# Mutating a nanobody against an HxlR family regulator

The target was an HxlR family transcriptional regulator from Thiothrix eikelboomii.

Target sequence: MSPTTQSAYSQLEDVVGCKWSVSVLRAIAEGVSRPGALERHVQGISTKVLSERLRKLTSYGLLAKQVYAEVPPRTEYSLTENGQKLVRIIDQLKLLDVEIKRTET

Starting nanobody, numbered sequentially along the chain: QVKLEESGGGLVQAGRSLRLSCAASEHYFSILLMGWFRQAPGKERESVAVINLRNDSTSYADSVKGRFTISRDNAKKTLYLQMNSLKPEDTAVYYCAAQTIDSVGFDSWGQGTQVTVSS

Backbone model:
Amino acid sequence: MSPTTQSAYSQLEDVVGCKWSVSVLRAIAEGVSRPGALERHVQGISTKVLSERLRKLTSYGLLAKQVYAEVPPRTEYSLTENGQKLVRIIDQLKLLDVEIKRTET
Amino acid sequence: QVKLEESGGGLVQAGRSLRLSCAASEHYFSILLMGWFRQAPGKERESVAVINLRNDSTSYADSVKGRFTISRDNAKKTLYLQMNSLKPEDTAVYYCAAQTIDSVGFDSWGQGTQVTVSS
Repeated sequence: MSPTTQSAYSQLEDVVGCKWSVSVLRAIAEGVSRPGALERHVQGISTKVLSERLRKLTSYGLLAKQVYAEVPPRTEYSLTENGQKLVRIIDQLKLLDVEIKRTET
Repeated sequence: QVKLEESGGGLVQAGRSLRLSCAASEHYFSILLMGWFRQAPGKERESVAVINLRNDSTSYADSVKGRFTISRDNAKKTLYLQMNSLKPEDTAVYYCAAQTIDSVGFDSWGQGTQVTVSS
């Protein structure tokens, strides 16, 4: 088995450290599944950035992609098991951020 | 990205038929969806027909249903659009497009082939 050039932890750092990736993951967790709807839901994200993040999150095994031969064609994203685990971790980080800020008086 | 090349367009009388071809060269087996799109002058590009290369499901725009047929030949790595009973309103540039495992939406596009239907 050839060695990987990027560890799973390094991939998770790329995600958690990127506000766009976090926003996209949380939107999908809330049930927003289509790229067009994601672009509207995640305020300020560009089409290019959204596309890049969806590709990366899928390549990291955090999203699953489903395609449908419809007119117009439909593409949907959902969380994998690992994606769901990561969203739960992100939720805990947001709670910690709130707690840290309350103690900064 | 998949390299796509359309052919088979031209000038044809209303009521006649044309068959468009789209040759896909590299990465053909990574494709999930292929489709034909068209753009008439001054109009937005619209989807005409779409096929899922994994399960062969297909769909058509209402305006072409019953007249157009999308199909593929895996051995030739080629997508087809059989266009029967052509109408002047079918006049447009026709594009072949593909969505792969690694892409978001249709990110591979051909250069387009002109179809002109005279009355």

All structures and outcomes here were computed, and none was measured in an experiment.

## 1. V50Q and V104Y

The first mutant combined V50Q in CDR2 with V104Y in CDR3 and was predicted to diminish binding sharply. In the starting design, Val50 lay against the target's Ala69 and Pro73, while Val104 nestled among its Pro35, Ser51 and Leu54. The mutant could not be placed reliably on the target. A polar glutamine may suit a nonpolar patch poorly, and tyrosine may be too large for a valine's space, but neither mutation was tried alone.

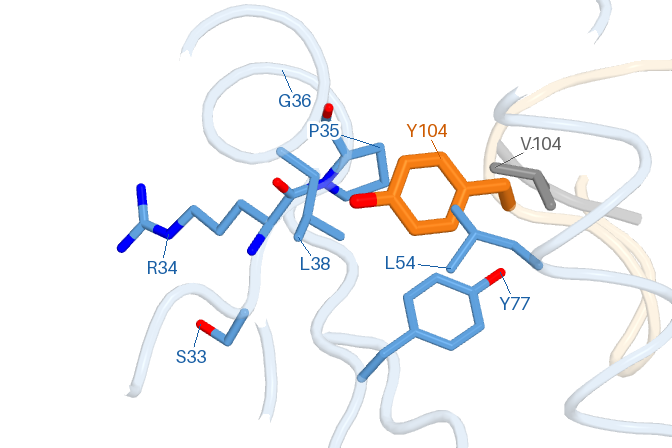
V104Y, laid onto the earlier design's pose near target residues including Pro35, Leu54 and Tyr77, with the old side chain gray, the new one orange and the target's residues blue. Dashes in these pictures mark polar contacts in a single prediction; only those that persist from model to model count as bonds in the text.

## 2. L32F

L32F, in CDR1, brought a steep drop in predicted binding. Leu32 had rested against the target's Val67, and with phenylalanine there no dependable binding arrangement emerged. Both side chains are hydrophobic, so the larger, rigid ring was the likely difficulty.

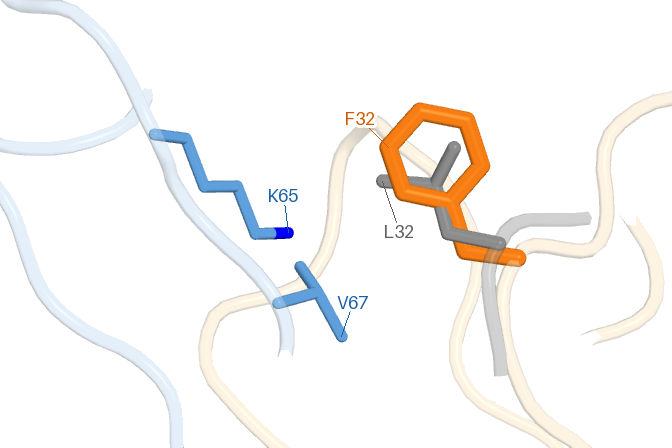
L32F beside the target's Lys65 and Val67.

## 3. S59P

The CDR2 mutation S59P was predicted to diminish binding. Ser59 had hydrogen-bonded to the backbone of the target's Ala69 and touched Glu70. Proline touched Ala69, Glu70 and Val71 but lost the hydrogen bond, consistent with its having neither a hydroxyl nor a backbone NH to donate.

Elsewhere, the nanobody's Phe37 reached the target's Pro73, Val50 reached Val71, and Ile101 gained a backbone hydrogen bond to Lys65. These additions apparently did not make up for the change at position 59.

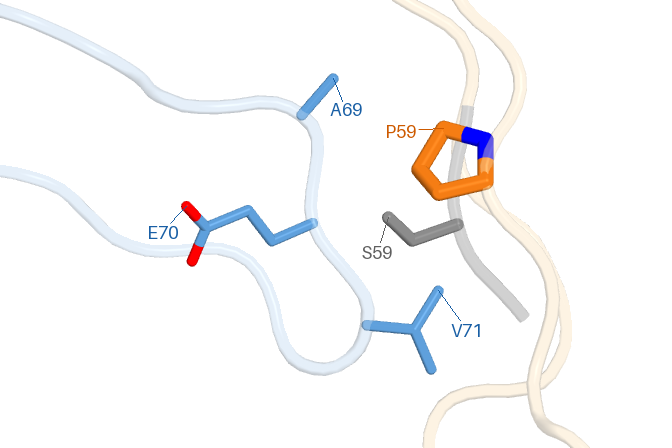
S59P with the target's Ala69, Glu70 and Val71.

## 4. L32D

L32D was predicted to boost binding, and this mutant replaced the starting design as the current lead. Aspartate kept leucine's contact with the target's Val67 and added a salt bridge to Lys65, which lies on the same strand. The nanobody's Ile101 also gained a backbone hydrogen bond to that lysine. A short, negatively charged side chain probably suited the site because it could pair with the positive charge without adding bulk.

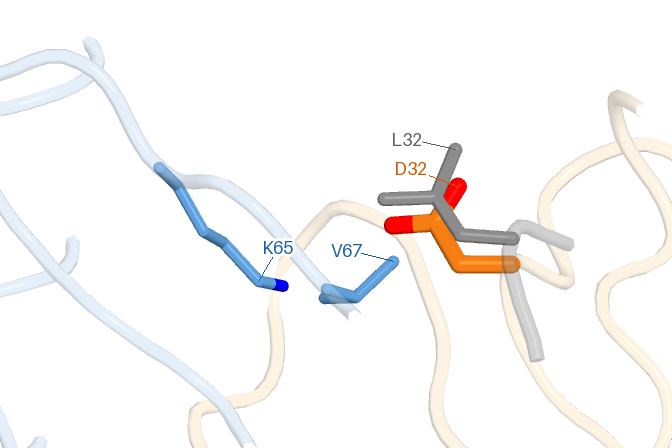
L32D next to the target's Lys65 and Val67.

## 5. I101E

With I101E in CDR3, predicted binding was essentially unchanged, and the current lead was kept. Glutamate made the same backbone hydrogen bond to the target's Lys65 as isoleucine had, and formed no salt bridge. A main-chain contact can survive very different side chains, which may explain why the added charge mattered so little.

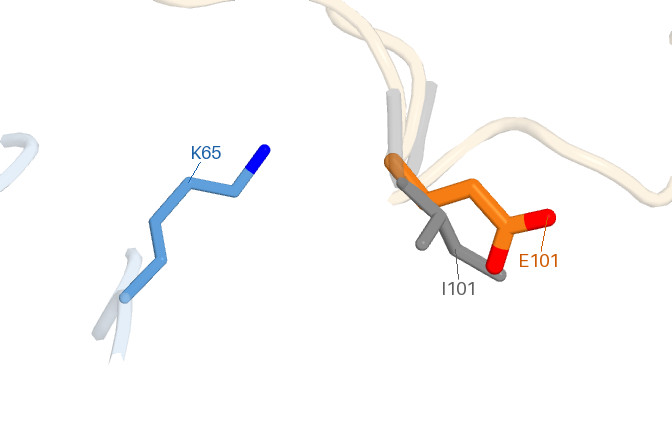
I101E near the target's Lys65.

## 6. S59L

Made in the current lead, S59L was predicted to diminish binding severely. Serine's hydrogen bond to the target's Ala69 and its contact with Glu70 gave way to a complex too uncertain to interpret. Leucine is much larger than serine and may have kept CDR2 from approaching this target loop closely.

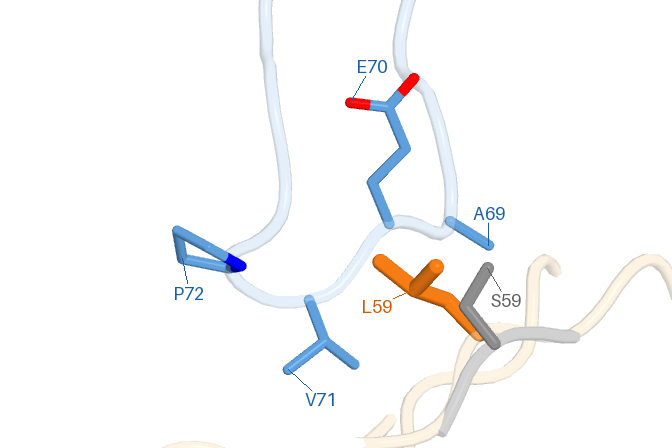
S59L laid onto the earlier design's pose, with target residues Ala69 through Pro72.

## 7. I51N

The CDR2 mutation I51N made no appreciable difference to predicted binding and was not carried forward. Isoleucine and asparagine each only grazed the target's Ala69, so the switch from nonpolar to polar probably had little to disturb at the interface. A contact between the nanobody's framework residue Ser47 and the target's Val71 disappeared without evident cost.

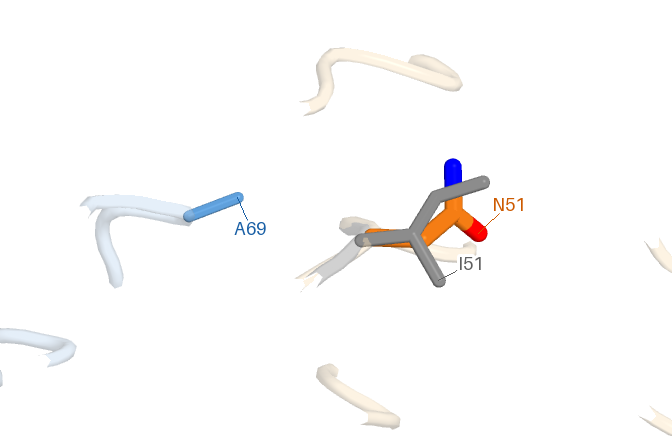
I51N near the target's Ala69.

## 8. L33I

Predicted binding fell drastically with L33I in CDR1. Leu33 had spanned the target's Val67, Tyr68 and Ala69, whereas the isoleucine mutant found no convincing position on the target. The two amino acids are isomers, but isoleucine branches at the beta carbon, right next to the backbone. That suggested the site was sensitive to shape even when size and hydrophobicity were preserved.

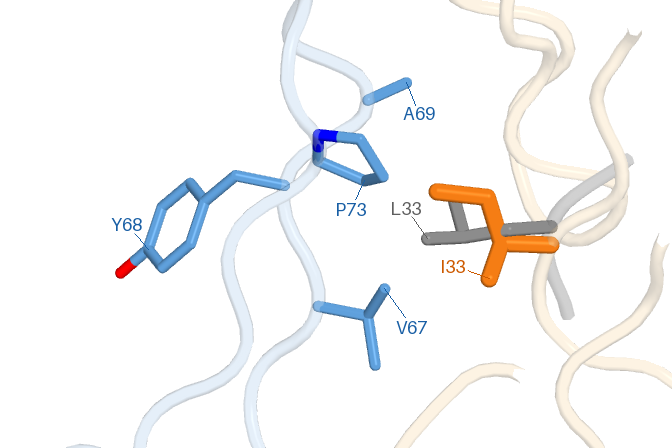
L33I with the target's Val67, Tyr68, Ala69 and Pro73.

## 9. T100M

T100M, in CDR3, was predicted to boost binding and joined L32D in the current lead. Methionine retained threonine's backbone hydrogen bond to the target's Lys65 and made no new contact of its own. The nanobody's Val104, however, now also reached the target's Tyr77. The mutation may have shifted how CDR3 sat, although the contacts at position 100 did not themselves explain the gain.

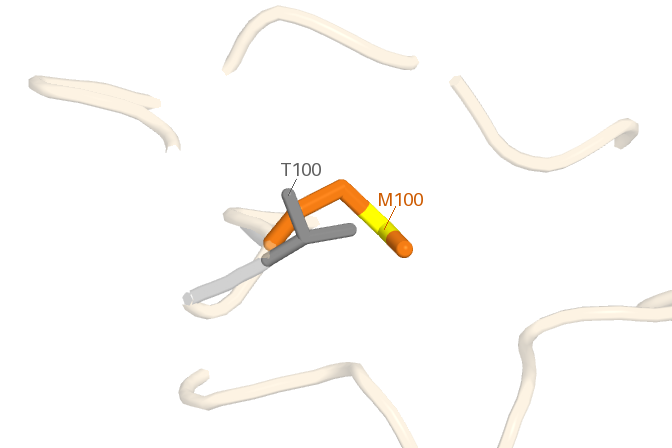
T100M, with no target residue close enough to be drawn.

## 10. S59T

Although it added only a methyl group, S59T was predicted to diminish binding. Threonine preserved serine's hydrogen bond to the backbone of the target's Ala69 and its contact with Glu70, and it also touched Val71. Keeping the hydrogen bond was therefore not sufficient. Together with the proline and leucine mutants, this suggested that position 59 had little room to spare.

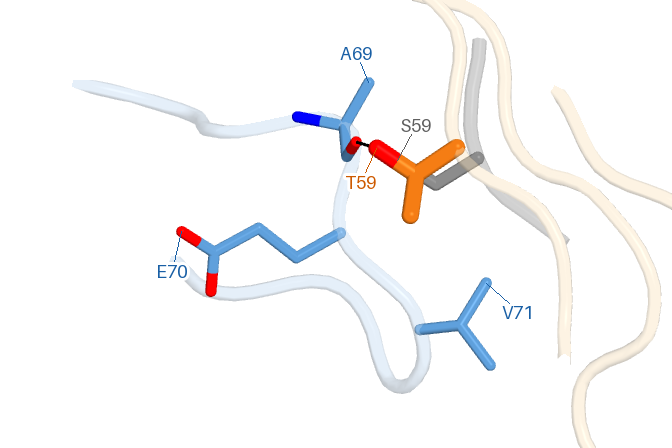
S59T beside the target's Ala69, Glu70 and Val71.

## 11. F106W

The CDR3 mutation F106W caused a large loss of predicted binding. Phe106 had leaned against the target's Pro73, a common pairing of an aromatic face with a proline ring. With tryptophan, the nanobody's placement became unreliable. The residue was still aromatic, so its larger double ring may simply not have fitted.

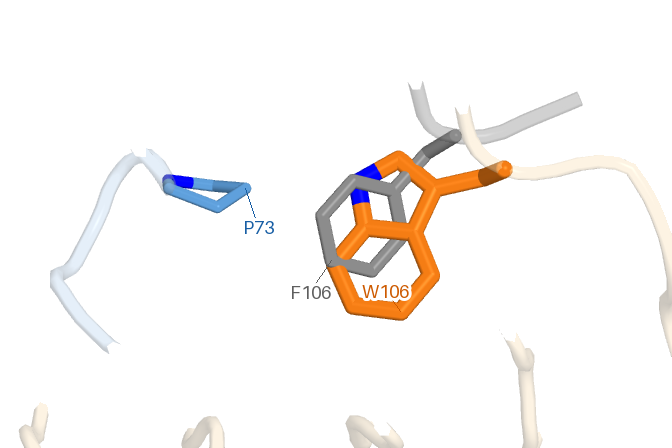
F106W with the target's Pro73.

## 12. L33M and S59G

Together, L33M and S59G were predicted to boost binding, and both entered the current lead. Methionine covered the same target residues as leucine: Val67, Tyr68 and Ala69. Glycine gave up serine's contact with Glu70 and joined Ala69 through a hydrogen bond between the two backbones.

Nearby, the nanobody's Val50 picked up Glu70 and its Asn52 hydrogen-bonded to the backbone of Val67, while Phe37 lost a contact with the target's Pro73. Removing the side chain at position 59 may have let CDR2 settle closer, but this mutant alone could not separate the two mutations' effects.

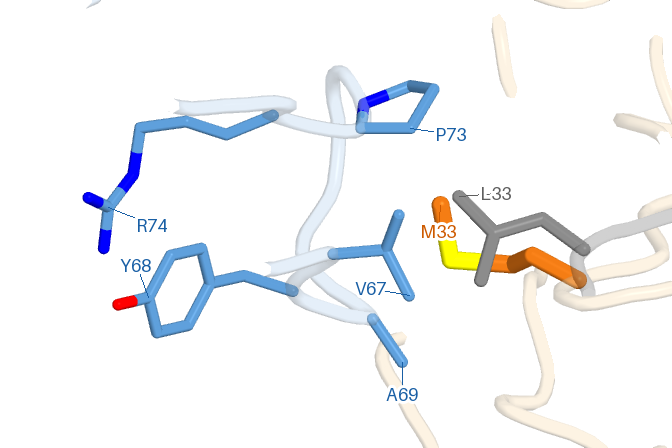
L33M among the target's Val67, Tyr68, Ala69, Pro73 and Arg74.

## 13. M33D

M33D was predicted to diminish binding greatly. Methionine had lain along the target's Val67, Tyr68 and Ala69, and no trustworthy complex was obtained with aspartate. A short, charged side chain probably covered this largely nonpolar surface poorly and would have been costly to shield from water. The same amino acid had been favored one position earlier, where it could pair with the target's Lys65.

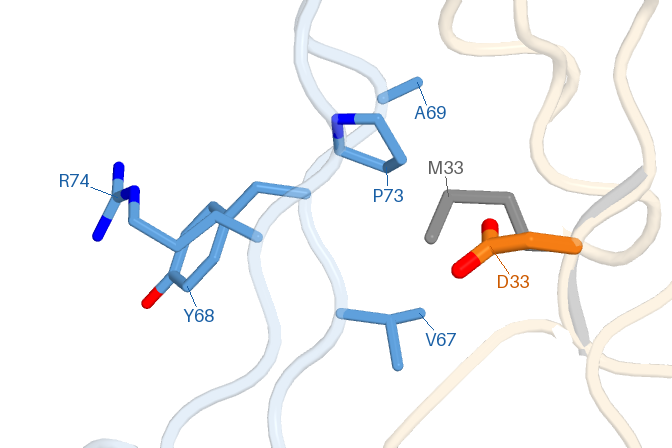
M33D laid onto the earlier design's pose, near the target's Val67, Tyr68, Ala69, Pro73 and Arg74.

## 14. G59R and D102Q

Pairing G59R in CDR2 with D102Q in CDR3 lowered predicted binding substantially. Arg59 touched the target's Glu70 and Val71, but it lost glycine's backbone hydrogen bond with Ala69 and made no salt bridge to the glutamate. Gln102 still touched the target's Arg55, though without aspartate's backbone hydrogen bond to it or its complementary charge. The nanobody's Val50 also lost Glu70, while Phe37 regained Pro73.

Crowding at position 59 would fit the earlier mutants, but either mutation could have contributed to the loss.

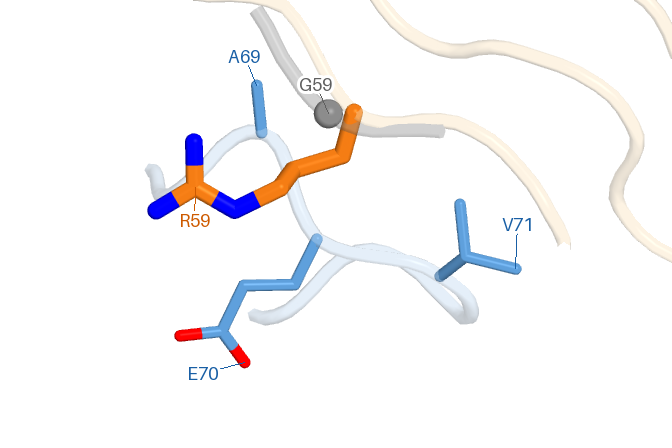
G59R with the target's Ala69, Glu70 and Val71.

## 15. M33I

Introducing M33I into the current lead was predicted to diminish binding. Isoleucine held on to the target's Val67 and Ala69 but missed Tyr68, which methionine had reached. Isoleucine had now fared poorly here in two backgrounds, supporting the idea that branching next to the backbone prevented a good fit along this stretch.

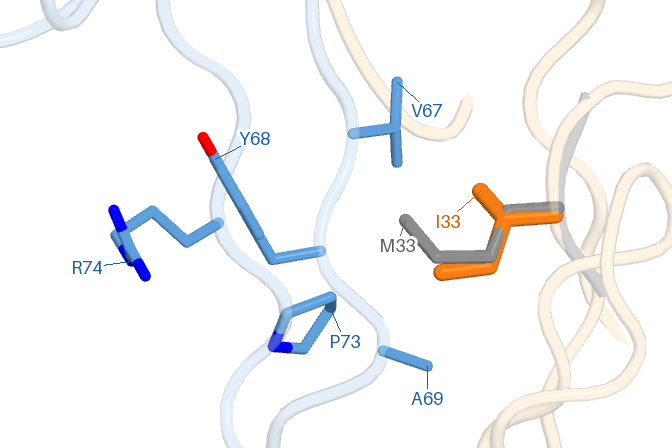
M33I near the target's Val67, Tyr68, Ala69, Pro73 and Arg74.

## 16. T58L

T58L, in CDR2, left predicted binding about where it was, so the current lead stood. Threonine had only brushed the target's Ala69, and leucine did no more. This marginal contact probably explained why position 58 accepted a side chain that had been so disruptive at position 59.

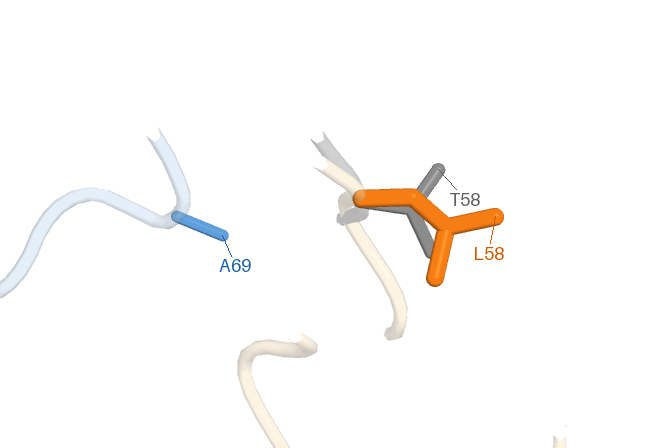
T58L near the target's Ala69.

## 17. M33L

The reversion M33L had little effect on predicted binding, and methionine stayed in the current lead. Leucine again covered the target's Val67, Tyr68 and Ala69. The nanobody's Val50 lost its contact with Glu70, and Asn52 lost its hydrogen bond to Val67, so neither interaction appeared essential. Because this mutant kept Gly59 and performed comparably without Met33, S59G probably supplied most of the gain in mutant 12.

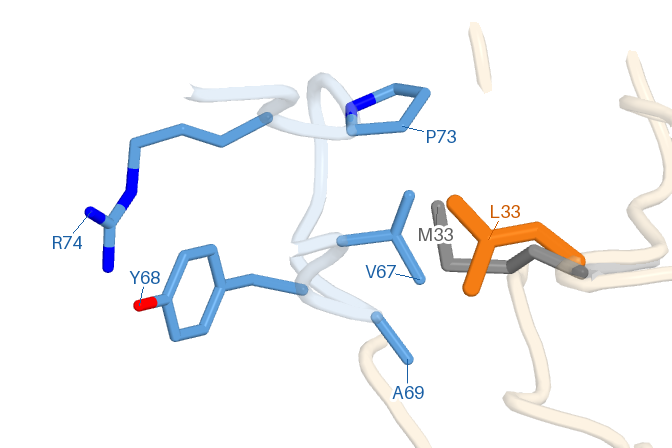
M33L with the target's Val67, Tyr68, Ala69, Pro73 and Arg74.

## The resulting design

The best design was mutant 12, carrying L32D, L33M, S59G and T100M. It was predicted to bind far better than the starting nanobody, with moderate confidence in the modelled interface.

Final sequence: QVKLEESGGGLVQAGRSLRLSCAASEHYFSIDMMGWFRQAPGKERESVAVINLRNDSTGYADSVKGRFTISRDNAKKTLYLQMNSLKPEDTAVYYCAAQMIDSVGFDSWGQGTQVTVSS

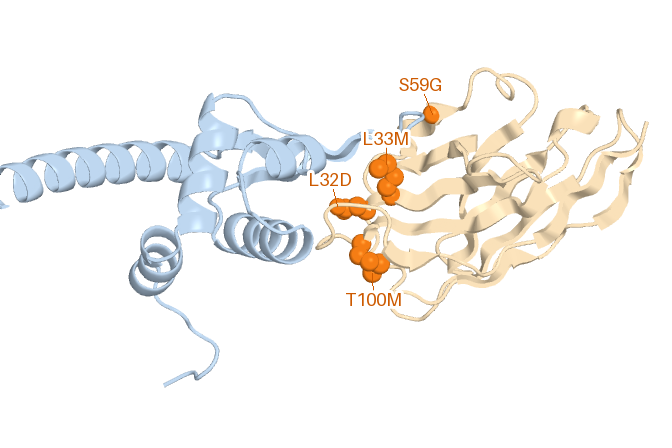
The whole final complex, with the target pale blue, the nanobody pale orange and the side chains that differ from the start as orange spheres.

## What this target wants from a binder

The predictions favored a close fit along the target's strand and loop from Lys65 to Pro73. On the nanobody, that meant aspartate at position 32 to pair with Lys65, and methionine or leucine at position 33 to cover Val67, Tyr68 and Ala69. Position 59 did best as glycine, bonded backbone to backbone with Ala69. Phenylalanine at position 106 suited Pro73.

CDR3 also held the target's Lys65 through backbone hydrogen bonds from positions 100, 101 and 103. Methionine was preferred to threonine at 100, perhaps indirectly. The nanobody's Val50 met the target's loop, Asp102 met Arg55, and Val104 sat among Pro35, Ser51, Leu54 and Tyr77. These three seemed worth keeping, although they were changed only in double mutants. Gln99, which hydrogen-bonded to the target's Thr75, was never varied.

The predictions argued against phenylalanine at 32, isoleucine or aspartate at 33, anything larger than serine at 59, and tryptophan at 106. Positions 51, 58 and 101 each tolerated the one substitution tried, without benefit. Overall, the favored side chains matched the local shape and charge while leaving room for the two backbones to meet.